# A minibinder against a DUF2513 protein from Clostridium perfringens

The starting design was a 65-residue minibinder with three helices, and it had no well-defined position on its target, a DUF2513 domain-containing protein from Clostridium perfringens.

Target sequence: MRLNLEIIRSIMLSVEENLSINELGNIDPLFPDDIVEYPELKTYPKNEVIFYIKKLIEFNLLVKGKKYINSDCPTVIGITEKGYIFIDKINSNDKWSKFKSYLKKAGTFTFETFIQVAISSMINS

Starting binder sequence: NSLASLSPAERERYEFLVRKARKYLYYLQQGQPAEAEVYREQFRALQEIDPETARELEEQARRLQ

Folding the sequences together gives this model.
Amino acid sequence: MRLNLEIIRSIMLSVEENLSINELGNIDPLFPDDIVEYPELKTYPKNEVIFYIKKLIEFNLLVKGKKYINSDCPTVIGITEKGYIFIDKINSNDKWSKFKSYLKKAGTFTFETFIQVAISSMINS
Amino acid sequence: NSLASLSPAERERYEFLVRKARKYLYYLQQGQPAEAEVYREQFRALQEIDPETARELEEQARRLQ
């Protein structure tokens, strides 16, 4: 299966845009059913968006919430430190193009390698 | 009676009610009734137009506990 890097970027940016705190001071969780319908995500296959949400949780870019009925994907209640560092590297078209060029020179497109490249400059800086 | 007979606007509203009903049940399951209250009317609306789906969602919420 080929990684779709544009879906990954769009999830992180959309989650950042939509996370909020309610009037009781609690995080309003983002529900998978809503996330797949976000404007930047609704053109992608829903099962692929769900797959990448789960991967971003597994690799510690998103904070998982509780299980959601009729879904094996948890809610999303936050972005991790690594998640914000990733967003900072890709939050403009110029940065995104540079990041993709770096990945192509590295020659590997596994999800694990993609994430390790993103977080490696935090370790080295 | 099938969902295929709904107009695009009716289908969109039905799916909206289903999403809100799932949020109602989610917050009740988490012990957060104040948050659930926001969605109570949408859950009741779903119960009126599709009681079988509302019942299925309630059963699924119980099973996740």

All structures and effects on binding described here were computed predictions, not laboratory measurements. Each mutant was made from, and compared with, the best design up to that point, called the template.

## The middle of binder helix 1

The first mutant, R22Y+L57M, altered helices 1 and 3, where neither old residue had an identifiable partner. What the pair did, basically, was reduce predicted binding. The binder still could not be placed reliably, so contacts offered no explanation, and the starting design remained the template.

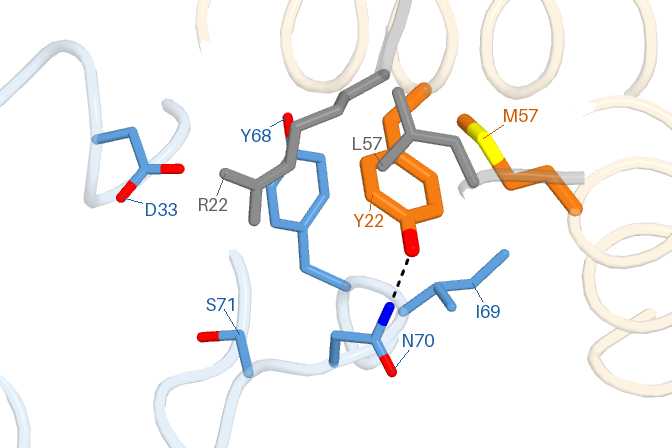
R22Y+L57M with target D33, Y68, I69 and N70, showing old side chains in gray, new ones in orange and target residues in blue. In every panel, a dashed line is a polar contact in that particular model; only those that persist from model to model count as bonds in the text.

R22M+K23L replaced adjacent basic residues, also without assignable contacts. What it produced was tighter predicted binding, and it became the template. The binder now had a defined position, with M22 against target F31 and Y68, and L23 against target D28, P29 and F31. Nonpolar side chains probably suited the proline and aromatic rings of these loops, although neither change was tested alone.

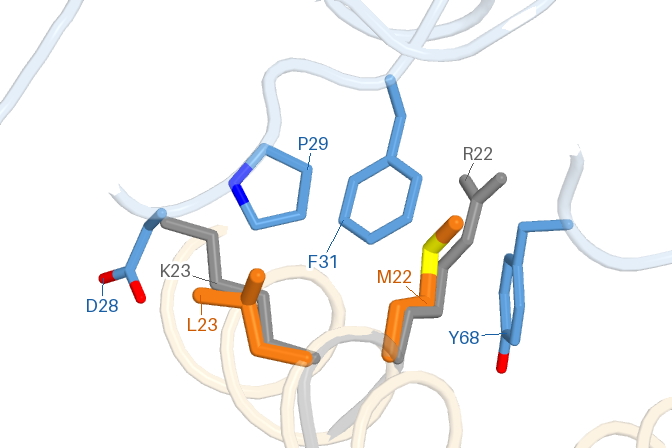
R22M+K23L with target D28, P29, F31 and Y68, the old binder laid onto the new pose.

Y26I+Q30R changed a tyrosine that lay against target P29, F31 and Y68, and a glutamine that touched target K66. The pair was evaluated for its effect on binding, and the prediction was strongly unfavorable. The binder lost its defined position. Isoleucine may have been too small to replace the ring, or arginine may have repelled the target lysine.

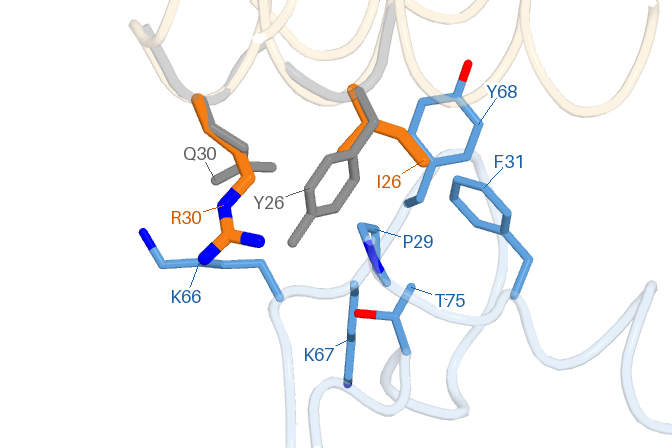
Y26I+Q30R laid onto the earlier design's pose, with target P29, F31, K66 and Y68.

L25M+Y27W altered a leucine resting on target Y68 and a tyrosine hydrogen-bonded to target D28. The model's output was impaired binding, with no dependable placement. Tryptophan is bulkier than tyrosine and lacks its hydroxyl, which could have disrupted the bond to the aspartate, but the methionine may have contributed too.

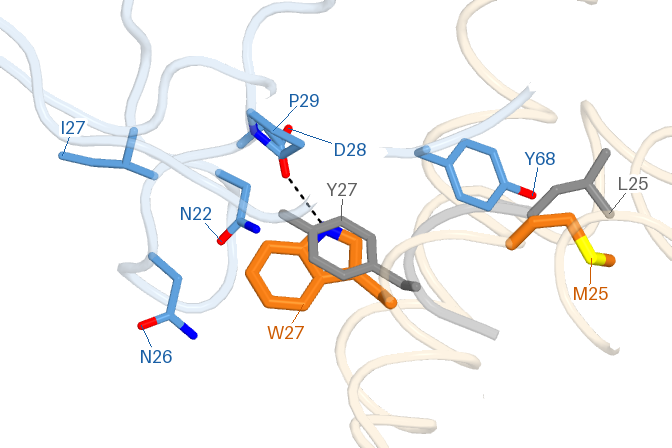
L25M+Y27W with target N26, I27, D28, P29 and Y68.

## Binder helices 2 and 3 and the neighboring loops

In the template, E35 of helix 2 touched target L24 and hydrogen-bonded to target N26, while L64 of helix 3 met target I69. The E35Y+L64E mutant was expected to bind far less tightly. No reliable arrangement emerged. A large ring at a small polar site and a charge beside an isoleucine were both plausible causes.

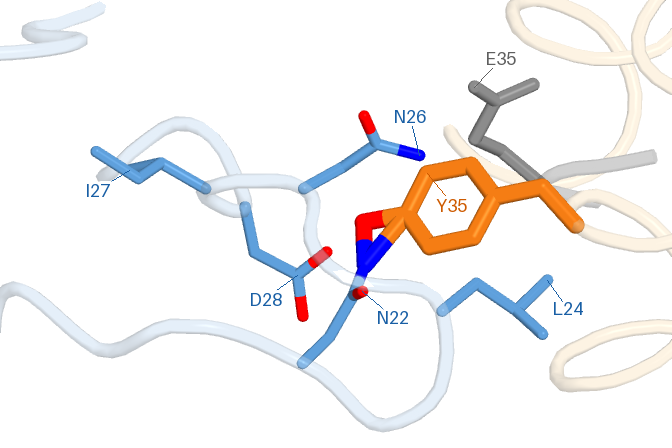
E35Y with target N22, L24, N26 and D28.

E35N changed only the glutamate that met target L24 and N26. This change seemed to help predicted binding and was carried forward. N35 hydrogen-bonded to target N22 and N26, while binder Y26 and Y27 gained bonds to the target backbone at K66 and I27, respectively. A short, neutral amide can both donate and accept hydrogen bonds, which likely suited the target's asparagines.

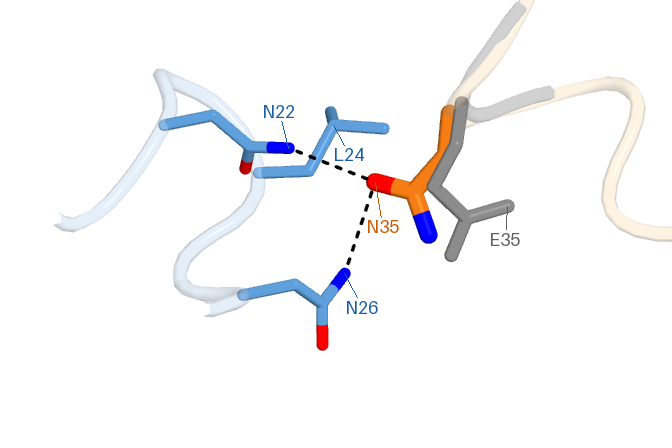
E35N with target N22, L24 and N26.

M22R+L64A replaced a methionine on target F31 and a leucine that now lay on target K66 and Y68. What it did, in essence, was leave predicted binding as it was, and the template stayed. R22 touched target F31 and Y68 and formed a salt bridge with target D34. A64 met target I69, but the binder's tail lost backbone hydrogen bonds to target K67 and I69. Gains and losses may have cancelled.

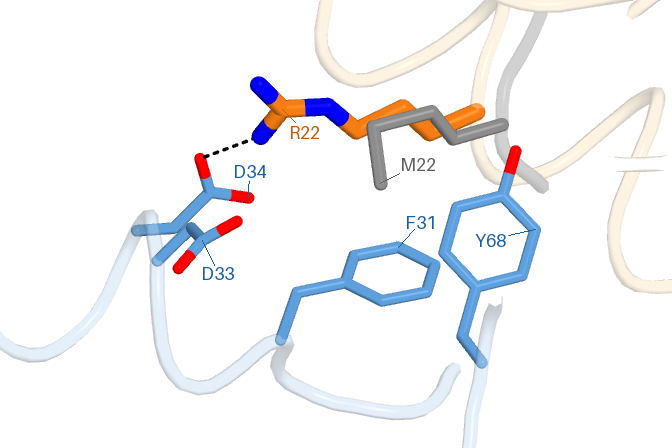
M22R with target F31, D33, D34 and Y68.

Q60Y enlarged a helix 3 residue that rested on target Y68. What it produced in the model was weaker binding. Y60 met target I69 instead, and hydrogen bonds from binder Y27 and R63 to the target backbone disappeared. The ring may have nudged the binder out of register, at a cost that new contacts elsewhere did not repay.

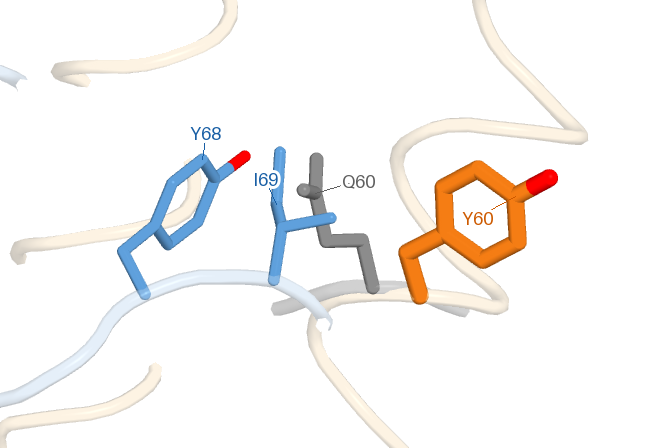
Q60Y with target Y68 and I69.

## Binder positions 19 and 22

R19Y+M22R+R44E changed R19, which touched target D34, M22, which touched target F31, and R44, which had no consistent partner. When its binding was computed, the call was favorable, and all three changes entered the template. Y19 hydrogen-bonded to the backbone of target P29 and leaned on target F31. R22 also lay on target F31 and formed a salt bridge with target D33, while E44 remained unengaged. The contacts pointed to positions 19 and 22, though this mutant could not apportion the gain.

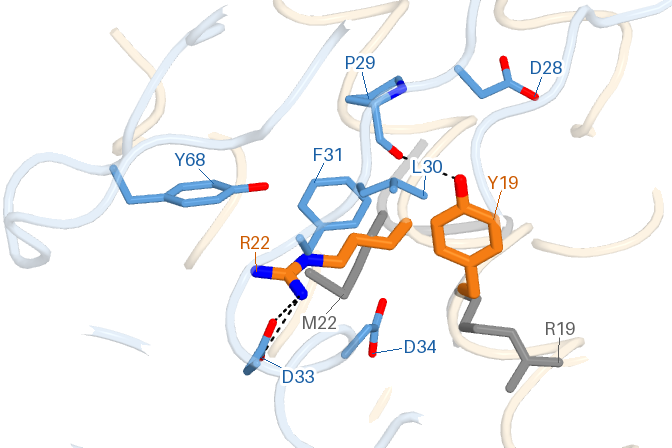
R19Y+M22R with target P29, F31, D33 and D34.

Y19V+R22I+A61L removed that tyrosine and arginine from target P29, F31 and D33, and enlarged an alanine that grazed target Y68. The model returned impaired binding. The binder moved to a different site, with V19 on target Y102, A106, F109 and V117, I22 on target Q116, V117 and S120, and L61 on target Q116. Without the directional polar contacts, its more hydrophobic face may have been less selective about where it settled.

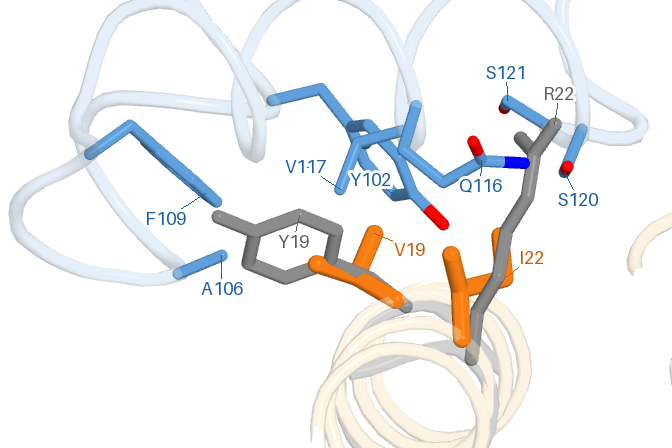
Y19V+R22I with target Y102, F109, Q116 and V117, the old binder laid onto the new pose.

## Binder helix 2 at target D28

A34I+Y39L+A61F enlarged alanines that brushed target L24 and Y68, and replaced a tyrosine that lay against target D28 and hydrogen-bonded to it. This mutant was predicted to bind much less tightly than the template. Its position became uncertain. Loss of the tyrosine was a possible cause, as was crowding at either alanine site.

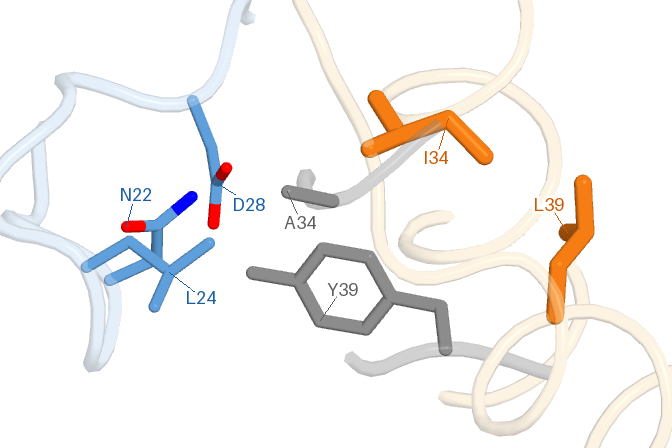
A34I+Y39L laid onto the earlier design's pose, with target N22, L24 and D28.

Y39K changed only that tyrosine at target D28. The change seemed to hurt predicted binding severely. K39 formed salt bridges with target E23 and D28, yet binder N35 lost its packing against target N26, and binder R63 its backbone bond to target I69. Exposed ion pairs compete with water, and a flexible lysine probably could not replace a rigid ring that offered both surface and a positioned hydroxyl.

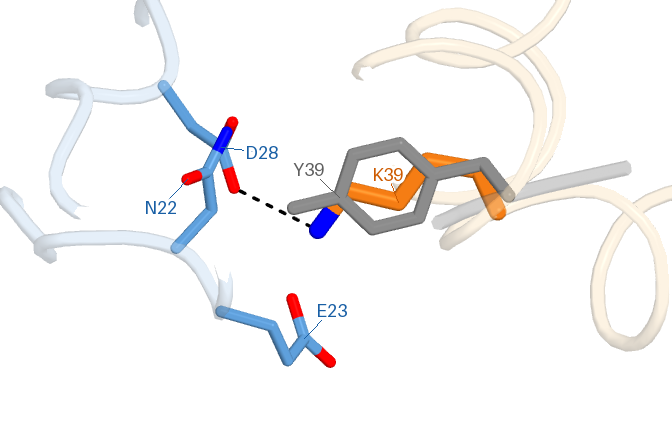
Y39K with target N22, E23 and D28.

## Binder helix 1 and the target's acidic helix

E15R reversed the charge of a residue with no lasting hold on the target. What it did was boost predicted binding, and it was kept. R15 lay against target E37 and Y38, Y19 gained contact with target L30 and D34, and R22 added a salt bridge to target D34, although some contacts farther away lapsed. A long, positive side chain likely suited this acidic surface, even without a salt bridge of its own.

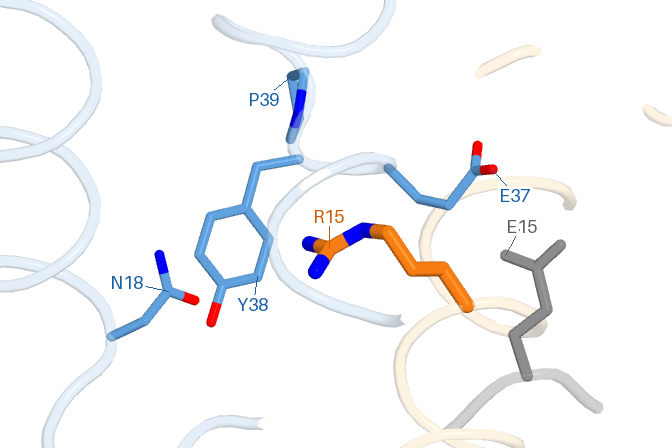
E15R with target N18, E37, Y38 and P39.

Y19L replaced the tyrosine that bonded to the backbone of target P29 and touched target L30, F31 and D34. What resulted was weaker modelled binding. L19 retained only target F31, and binder R15 came away from target E37 and Y38. Hydrophobicity alone was apparently no substitute for the reach and hydroxyl of tyrosine.

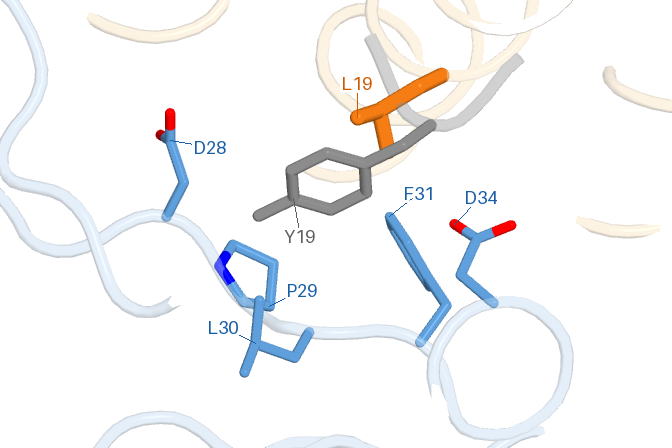
Y19L with target P29, L30, F31 and D34.

R22F+Q30D+Q60S altered three engaged residues. R22 lay on target F31 and Y68 and paired with target D33 and D34, Q30 hydrogen-bonded to target K66, and Q60 touched target I69. On evaluation, the predicted effect on binding was unfavorable. F22 kept the aromatic contacts without the salt bridges, D30 formed a salt bridge with target K66, and S60 disengaged. The new ion pair presumably did not make up for the losses, but the three effects could not be separated.

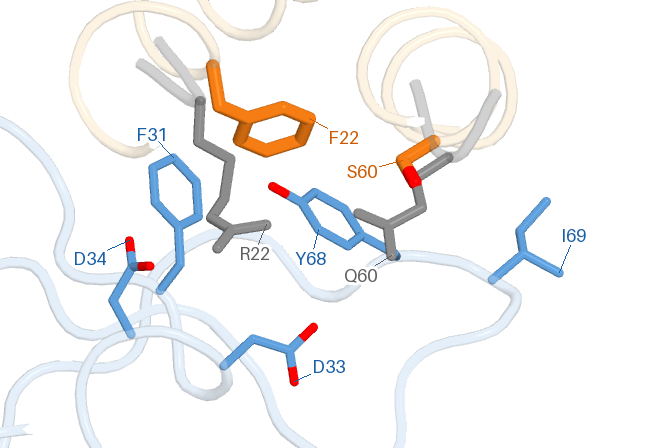
R22F+Q60S with target F31, D33, D34, Y68 and I69.

Y19R restored the starting residue in place of the tyrosine at target P29, L30, F31 and D34. The model reported greatly impaired binding. R19 touched only target D34, R15 lost its contacts, and R22 lost its salt bridge to target D33. Together with Y19L, this suggested that tyrosine both gripped the loop and held neighboring side chains in position, which a charge complementary to the surface could not do.

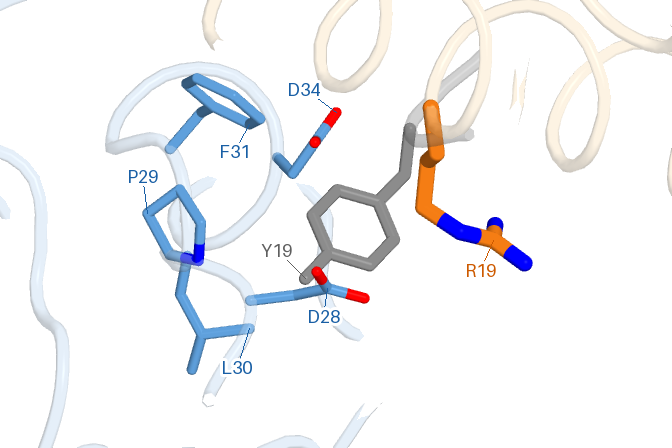
Y19R with target P29, L30, F31 and D34.

## The rim of the interface

V38L+L64A lengthened a helix 2 residue on target E23 and L24, and shortened a helix 3 residue on target Y68, I69 and N70. The mutant was expected to bind more tightly than the template, and replaced it. L38 kept the valine's partners and also reached target N22, while A64 retained target Y68 and I69. Leucine's extra reach was a plausible reason, but neither change was made alone.

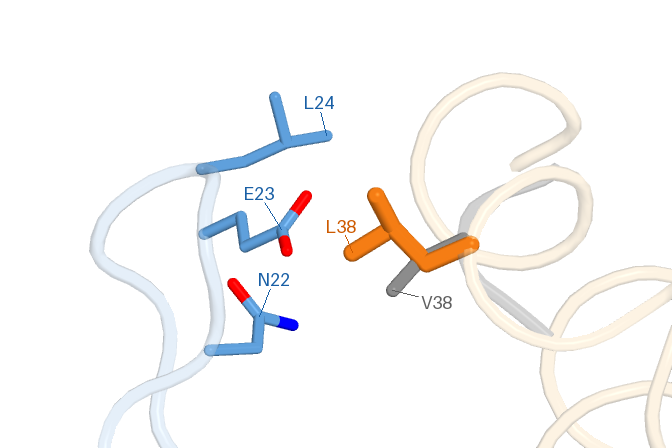
V38L with target N22, E23 and L24.

V18Y enlarged a helix 1 residue that only skimmed target D34. The change seemed to hurt modelled binding. Y18 found no stable partner, R15 lost target E37, and Y19 lost target L30 and D34, while contacts formed farther along the helix with target K66 and I69. The ring may have tilted the helix away from the acidic patch.

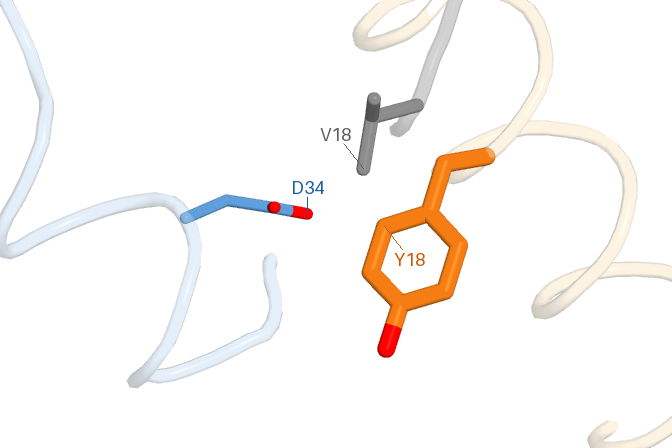
V18Y with target D34.

L25R+Y27A+R63Q changed the tyrosine hydrogen-bonded to target D28, along with L25 and R63, which made glancing contact with target Y68 and N70, respectively. What these changes did was reduce predicted binding. R25 stayed marginal, A27 and Q63 held nothing consistently, and binder Y39 lost its packing against target D28. Loss of Y27 was the likeliest cause, though it was not isolated.

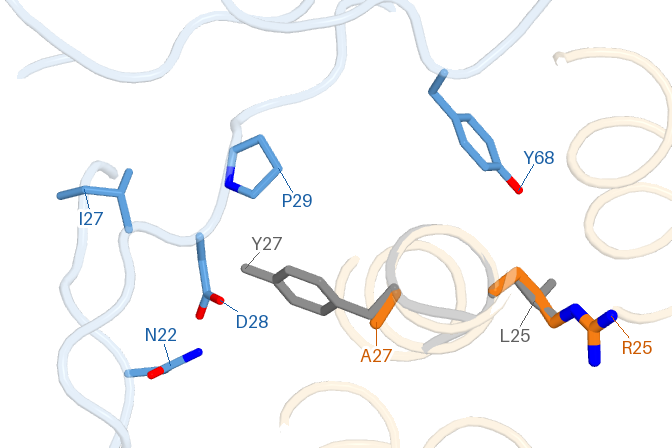
L25R+Y27A with target I27, D28, P29 and Y68.

## The interface as a whole

The best design was the template that emerged from V38L+L64A. Relative to the start it carried E15R+R19Y+K23L+E35N+V38L+R44E+L64A, position 22 having returned to arginine. Its predicted binding was far better than that of the starting design, and its interface was modelled with confidence.

Final binder sequence: NSLASLSPAERERYRFLVYKARLYLYYLQQGQPANAELYREQFEALQEIDPETARELEEQARRAQ

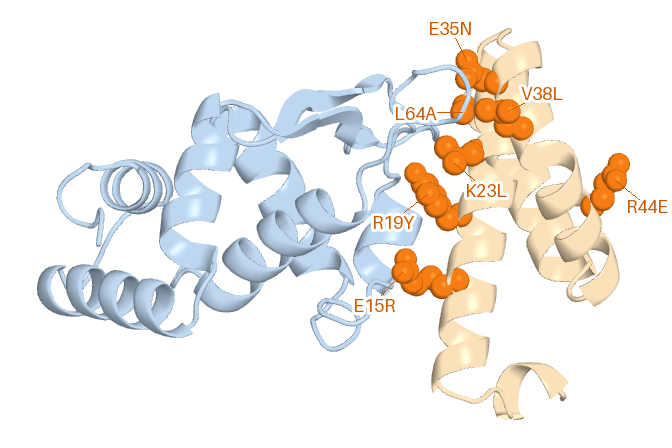
The whole final complex, with the target in pale blue, the binder in pale orange and side chains that differ from the start as orange spheres.

The predictions favored a binder whose first helix covered target P29, F31 and Y68 with rings and nonpolar surface, supplied by Y19, L23 and Y26. Tyrosine at 19 was the best supported, since it also bonded to the target backbone and outperformed both leucine and arginine. Around this center, they favored arginines at 15 and 22 toward the acidic helix, and tyrosines at 27 and 39 for hydrogen bonds to target D28. A small amide at 35 and a leucine at 38 fitted the target loop from N22 to N26. Binder Q30 met target K66, while Q60, A61 and A64 lay along target Y68 and I69. Several of these preferences rested on combined changes, and E44 had no demonstrated role.

The predictions disfavored replacing the interface tyrosines, adding bulky rings at binder positions 18 or 60, and combinations that traded R22 for a purely nonpolar residue once its salt bridges had formed. They also disfavored giving up a well-seated ring for a complementary charge, even where new salt bridges appeared.